User: What is the target, and where is its site?

Advisor: It is an apolipoprotein D-like protein from aphids (Aphidomorpha), possibly a single domain. The site spans several strands and their neighboring loops.

User: The target sequence is: MVNSPDTVLRFKHSLLCSQGKMDSLYLVIFYLIIYACSTYGGPIDDAQVLKPCPKITPFKKVNIDQLLGKWFLAIMVIESEHEEFVEDGVCIHGELLRYNKTTLRQVWNIDNPLLIGDHSAVIELPTIEIEVGIWSIQSPLGGEITATIIDADPDTHLILAFCGRKGSDSLHMWTVVVTRQNGIAAPETLRLSAILVKHGYNPMASKIISWKNCPIYTMIP

The starting 63-residue minibinder is: MPDDFIFRSKYDPEKDNSDSEEAKASRRFLASIYETFVSLGEFFGATDEEVYQQIKKAAEQLL

Folding the sequences together gives this model.
């Protein structure tokens, strides 16, 4: 009889694989499913074990209106078996837009120019500011995703820790460092990485995003 | 909040035979994102069918 969390996660992946005949319209989802179902070894290769959400004192020295506009992913801390700093050709950029007094929309574009064919995706997150420095997103899978500001300078960077919350439990989803410019120089990358280390993040779990293969999304004359 | 969480993608892996190390790294990174969503779904108590229907809905929002 199977009742361990690792076994349940592996069964879940196996069930998704068994549903694999689909139209070409679903191919990115199939790509992610096929990639996850490609067995590379034990349970860790088949599932991602999320760690407890770190305890975060929200950064409160900015308001959300200062944070609107364009942002480009520079560093992503994600719990993953893909554990090395590698140059990724995944160009994630987005925009924070005000919807009304207490709500905003996060629009994130995921572009992968190294893959052949159409290689873009868009994620839109309806977002509520529930207190200064803490945002809430209702998940379509149930539960709540919180985004907590760790550090921000409206002219240069924003650091957000994303966690899934259910009752009194919370799990770390990922932490992102976004910047106002696509592709930042090494000294700025080191400065931002030091902020993450100050807040207890493992630099070996951080992915530095290379923008060298990314299209020019925003060039302001 | 009037709008749902939206995910749309046009990527076709059957048409993608990229095999450079950078393309492989990109696929692993995308897989990490997907695996994180799957793990959160389990944490939230979503059934396998509910997770599958959300993935399918996201794919069906493409043209």
């Amino acid at each position: 009889m199977v009742n361990s969390p690792d076994t349940v996660l592996r069964f879940k992946h196996s069930l998704l694989c068994s549903q694999g005949k689909m139209d070409s319209l679903y191919l990115v989802i199939f790509y992610l499913i096929i990639y996850a179902c490609s067995t590379y070894g034990g349970p860790i290769d088949d599932a991602q074990v999320l760690k407890p959400c770190p305890k975060i004192t929200p950064f409160k020295k900015v308001n959300i209106d200062q944070l609107l506009g364009k942002w480009f992913l520079a560093i992503m801390v994600i719990e993953s078996e893909h554990e090395e700093f590698v140059e990724d050709g995944v160009c994630i950029h987005g925009e924070l837009l005000r919807y009304n007094k207490t709500t905003l929309r996060q629009v994130w574009n995921i572009d992968n120019p190294l893959l052949i064919g159409d290689h873009s995706a868009v994620i839109e997150l309806p977002t509520i500011e529930i207190e200064v420095g803490i945002w809430s997103i209702q998940s379509p899978l149930g539960g709540e995703i919180t985004a907590t500001i760790i550090d921000a300078d409206p002219d240069t960077h924003l650091i957000l820790a994303f966690c899934g919350r259910k009752g009194s439990d919370s799990l770390h989803m990922w932490t992102v460092v976004v910047t106002r410019q696509n592709g930042i120089a090494a000294p700025e990358t080191l400065r931002l990485s030091a902020i993450l280390v100050k807040h207890g993040y493992n630099p070996m779990a951080s992915k530095i995003i290379s923008w060298k293969n990314c299209p020019i999304y925003t060039m302001i004359p | 909040m009037p709008d749902d969480f939206i995910f749309r993608s046009k990527y076709d892996p059957e048409k993608d035979n990229s095999d450079s190390e950078e393309a492989k790294a990109s696929r692993r990174f995308l897989a990490s994102i997907y695996e994180t969503f799957v793990s959160l779904g389990e944490f939230f108590g979503a059934t396998d069918e509910e997770v599958y229907q959300q993935i399918k809905k996201a794919a069906e929002q493409l043209l």

How should I read the comparisons?

Advisor: All structures and binding changes are computed predictions, unconfirmed by measurement. Each variant carries swaps in the binder and is compared with the reference, the best design so far.

User: What happens with R to L at position 28, S to M at 39 and F to N at 44, all in the first helix?

Advisor: The variant underperforms badly in silico, with no reliable placement. Binder F44 originally lies against target L141, I145 and nearby glycines. Polar asparagine plausibly suits that greasy patch poorly, though the other swaps may contribute.

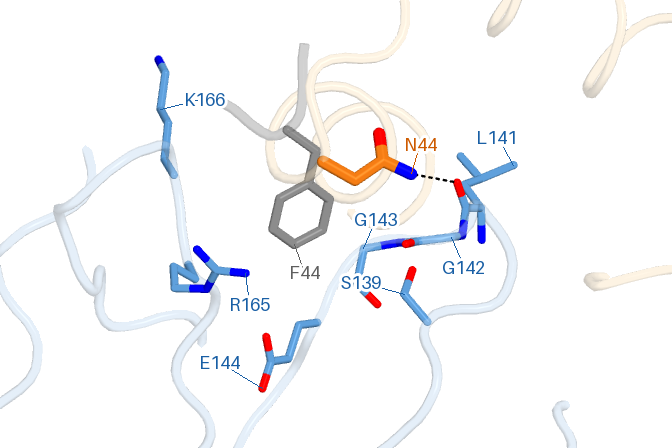
F to N at position 44 near target L141 and G143, with the old side chain gray, the new orange and target residues blue. The close-ups each come from a single predicted structure, whose polar contacts are dashed; only those that persist from model to model count as bonds in the text.

User: And I to R at position 6, F to Q at 43 and Q to F at 54?

Advisor: This is a far poorer predicted binder, without a dependable pose. In the reference, binder I6 pairs with target E124, binder F43 covers target G164 to K166 and D169 to L171, and binder Q54 meets target P140. Losing the ring at 43 is one possible cause.

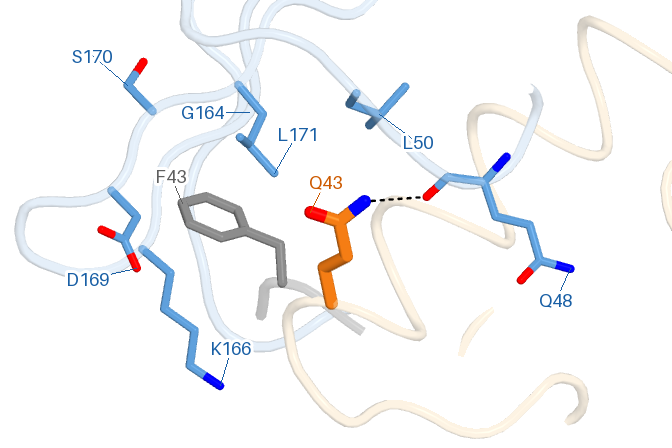
F to Q at position 43, near target K166 and L171.

User: What about F to H at position 29, F to M at 43 and E to S at 49?

Advisor: The calculation strongly disfavors it and cannot settle on a complex. Binder E49 has no steady contact to lose, but binder F29 rests on target M76, V90 and I209. Histidine may be too polar there, and position 43 again loses its ring.

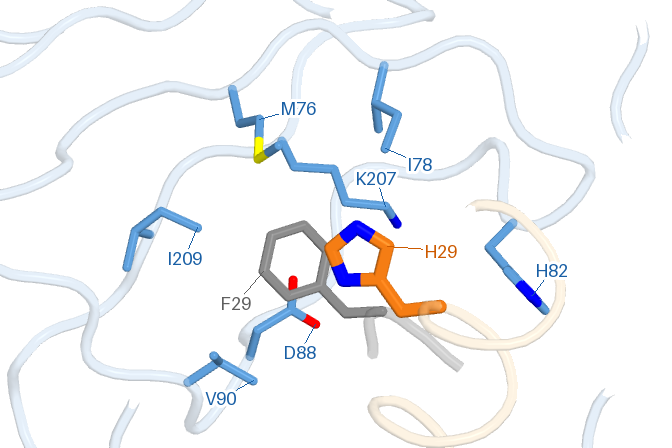
F to H at position 29, overlaid on the reference pose near target M76 and V90.

User: How about D to Y at position 16 and F to K at 44?

Advisor: It underperforms heavily in silico, and its placement is uncertain. The swaps remove the binder loop aspartate that hydrogen-bonds to target I116's backbone and bring charge to the patch around target L141. Either could hurt.

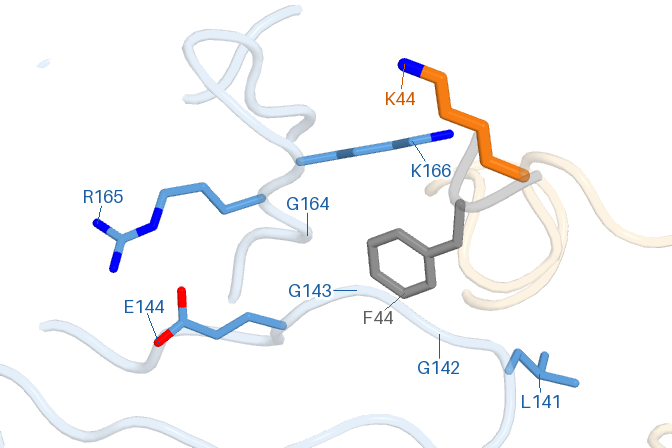
F to K at position 44, overlaid on the reference pose near target L141 and G164.

User: What comes of S to R at position 39 and F to W at 43?

Advisor: The modelled interface improves, making this the reference. Binder R39 lies along target Q48 and L50, giving up serine's hydrogen bond. Binder W43 keeps phenylalanine's neighbors and adds a backbone hydrogen bond to target K166. The larger side chains may cover the site better, but their effects cannot be separated.

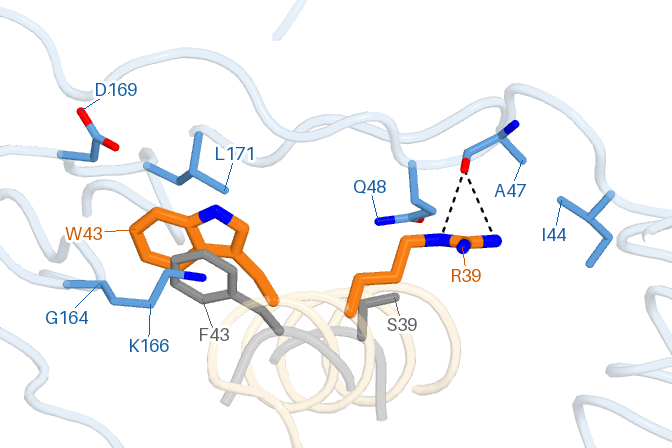
F to W at position 43 and S to R at 39, near target Q48, K166 and L171.

User: And E to K at position 22, K to M at 24 and Y to E at 52?

Advisor: The modelled interaction gets weaker. Binder K22 gains a salt bridge to target E87, but position 24 loses its hydrogen bond to target Y35, and position 52, in the second helix, leaves target L16 and Q19. The binder also shifts, pulling its F5 off target I123, L125 and P140. These losses apparently outweigh the new charge pair.

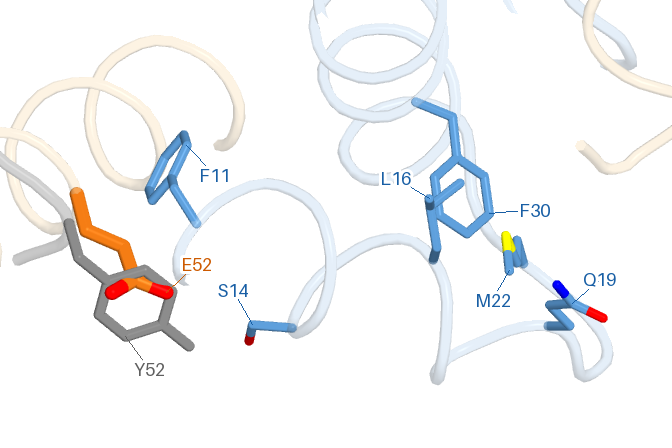
Y to E at position 52, near target L16 and Q19.

User: What about D to Y at position 12, R to Y at 28 and K to Q at 56?

Advisor: It is a much poorer predicted binder. The original residues touch target H119, Y35 and Y26, respectively. With no trustworthy new pose, the contacts cannot identify the cause.

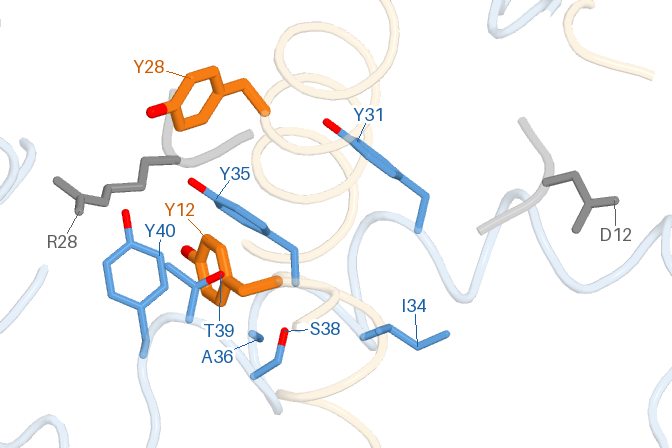
R to Y at position 28 and D to Y at 12, overlaid on the reference pose near target Y31 and Y35.

User: How do F to M at position 44, T to D at 47 and V to T at 51 fare?

Advisor: The variant greatly outperforms in silico and becomes the reference. In a shifted pose, binder M44 sits against target L141, G143 and G164, staying hydrophobic where asparagine and lysine do not. Binder loop position 47, previously unengaged, forms a backbone hydrogen bond with target P140, and position 51 moves from target L141 to P140. Flexible methionine may help the loop settle, though no swap is tested alone.

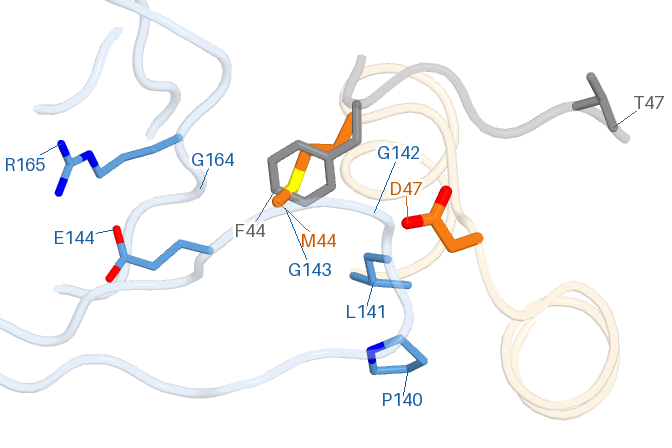
F to M at position 44 and T to D at 47, near target P140 and L141.

User: And R to F at position 27 with R to S at 39?

Advisor: The calculation disfavors the pair. Position 27 trades target L115 for I116. Binder S39 still touches target L50 but lacks the salt bridge to target E81 and hydrogen bond to target Q48 that arginine now makes, suggesting that reach and charge matter.

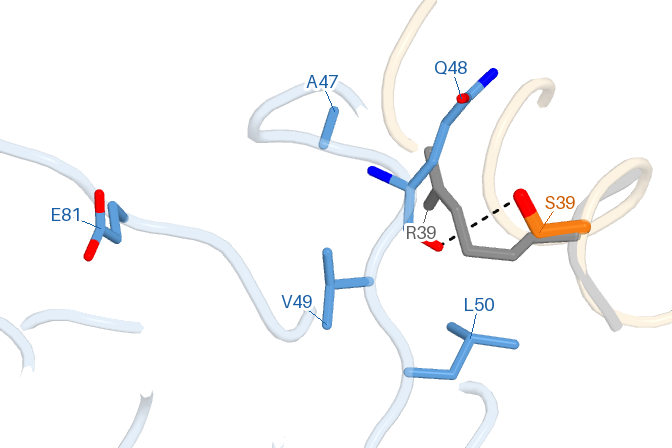
R to S at position 39, near target Q48, L50 and E81.

User: What about A to V at position 31 and L to A at 40?

Advisor: Predicted binding is about unchanged, so the reference stays. Position 31 hardly engages either way. Binder A40 keeps target M173 but loses leucine's other partners, including target I145. Binder F37 and M44 pick up that residue, perhaps compensating.

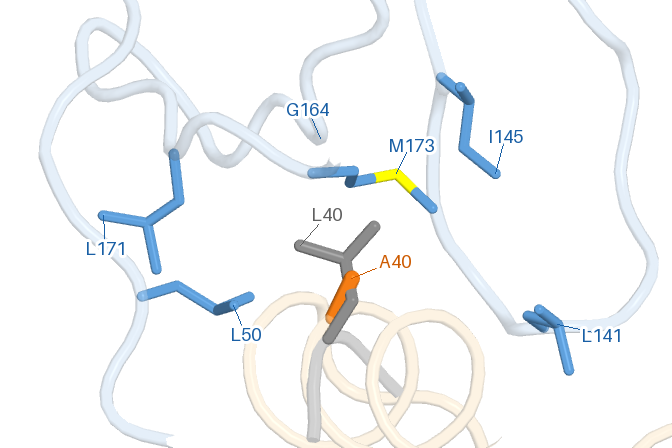
L to A at position 40, near target I145 and M173.

User: How about R to E at position 28, A to F at 31 and E to K at 35?

Advisor: The modelled interface deteriorates sharply, leaving no credible pose. All three original residues lie by target H82. Lysine might be expected to relieve repulsion between binder E35 and target E81, but the bulky ring or the new glutamate may override that.

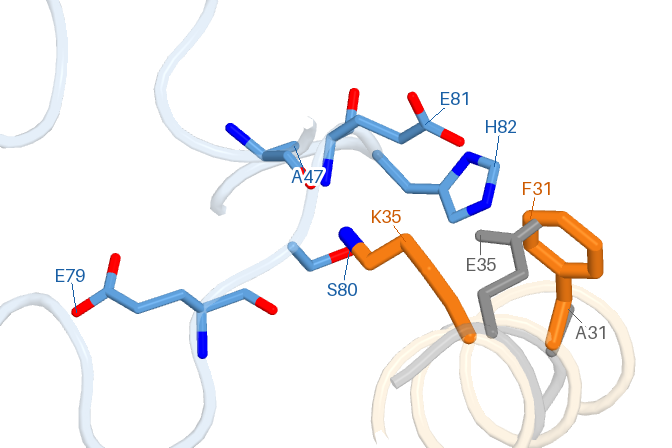
E to K at position 35 and A to F at 31, overlaid on the reference pose near target E81 and H82.

User: And N to Y at position 17 with Y to V at 34?

Advisor: This underperforms in silico. Both original residues only graze the target. Binder Y17 reaches target L114, while binder V34 has no steady partner. The pose moves and binder P2 and D4 lose their hydrogen bonds to target R105, which may explain the decline.

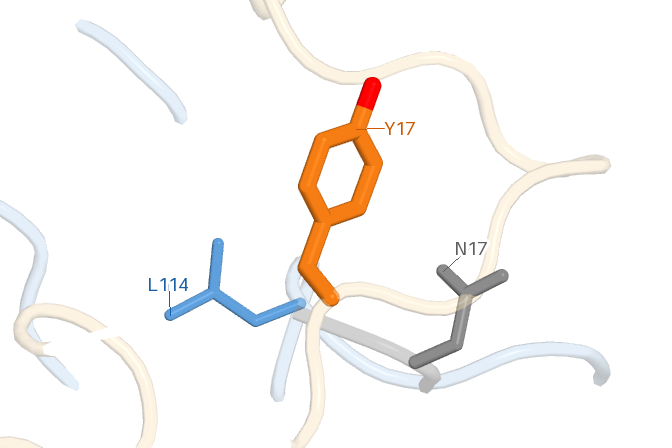
N to Y at position 17 beside target L114, with the old binder overlaid on the new pose.

User: What comes of Y to M at position 11, F to L at 29 and L to K at 40?

Advisor: It is strongly disfavored by the calculation, with no clear placement. In the reference, binder Y11 touches target L115, and binder F29 and L40 occupy hydrophobic patches. Since alanine is tolerated at 40, buried charge is a likelier problem there than lost leucine contacts. Shrinking position 29 may also cost.

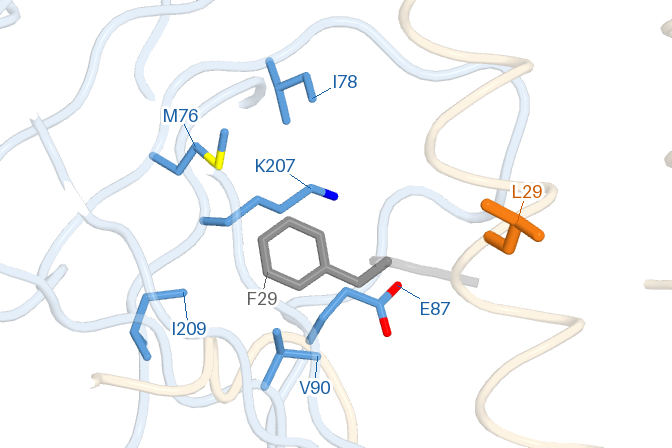
F to L at position 29, overlaid on the reference pose near target M76 and I209.

User: What about L to I at position 30, E to L at 35 and T to S at 36?

Advisor: This is a better predicted binder and the new reference. Binder I30 keeps target V90 and I110 and adds N112. Binder L35 exchanges a hydrogen bond to target H82 for packing against Q48, and removes a negative charge near target E81. Binder S36 stays against target M173 and W174 while gaining hydrogen bonds to Q48 and the M173 backbone. Less repulsion and better hydrogen bonding may both help.

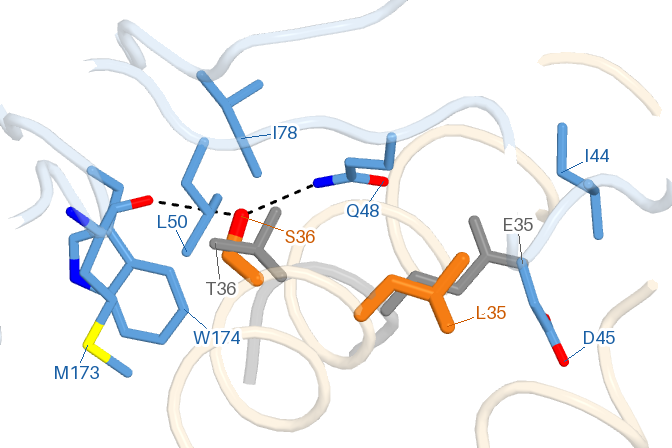
T to S at position 36 and E to L at 35, near target Q48, M173 and W174.

User: And F to L at position 29, F to K at 37 and L to A at 62?

Advisor: The modelled interaction gets much weaker, and no convincing complex emerges. Binder L62 only brushes the target, whereas binder F37 lies on target P140, L141 and M173, probably a poor home for lysine. Position 29 also loses its ring again.

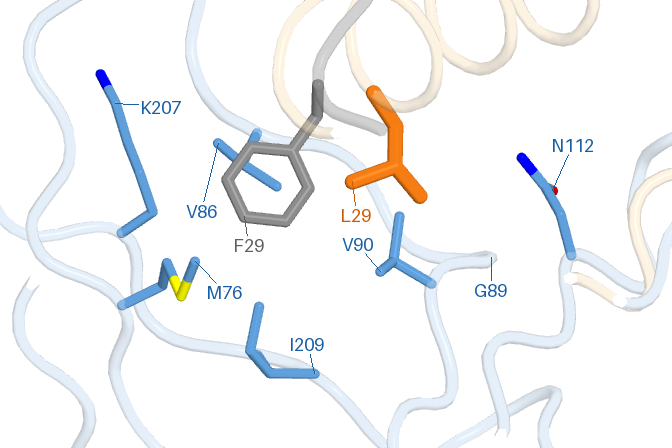
F to L at position 29, overlaid on the reference pose near target V90 and K207.

User: How about F to M at position 7, D to Y at 16 and F to L at 37?

Advisor: The variant underperforms by a wide margin in silico. Binder strand position 7 lets go of target I123, and position 16 loses its hydrogen bond to target I116. Binder L37 touches target M173 and W174 but no longer P140 or L141. These scattered losses probably add up.

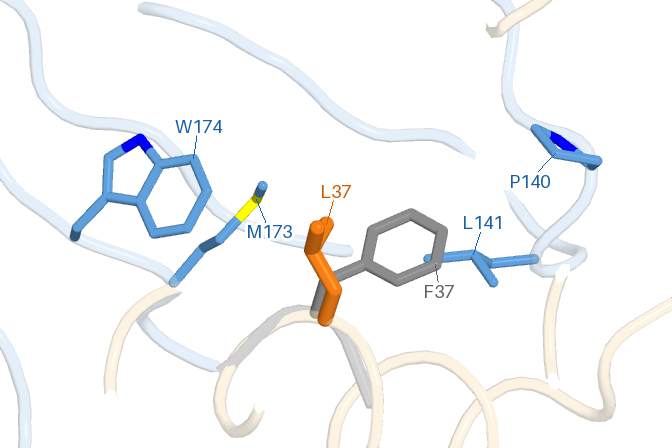
F to L at position 37, near target P140, L141, M173 and W174.

User: Which design is best overall?

Advisor: The design carrying I30, L35, S36, R39, W43, M44, D47 and T51, a far better predicted binder than the start. Its sequence is: MPDDFIFRSKYDPEKDNSDSEEAKASRRFIASIYLSFVRLGEWMGADDEETYQQIKKAAEQLL

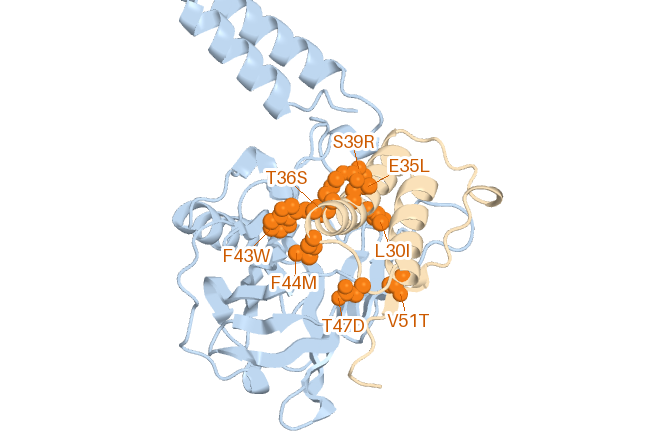
The final complex, with the target pale blue, the binder pale orange and side chains changed from the start as orange spheres.

User: What does this target want from a binder?

Advisor: The predictions favor a largely hydrophobic helix face, with aromatics at binder positions 29, 37 and 43 and methionine at 44. Beside these, they favor a small hydrogen-bonding residue at 36, arginine at 39, and branched hydrophobics at 30 and 35. Backbone hydrogen bonds tie the binder's strand to target V122 and E124, and its loop around 47 to target P140.

They disfavor variants that strip those aromatics, put lysine at 37, 40 or 44 or asparagine at 44, or replace binder D16 or R28. Because the swaps come in groups, each preference remains an inference.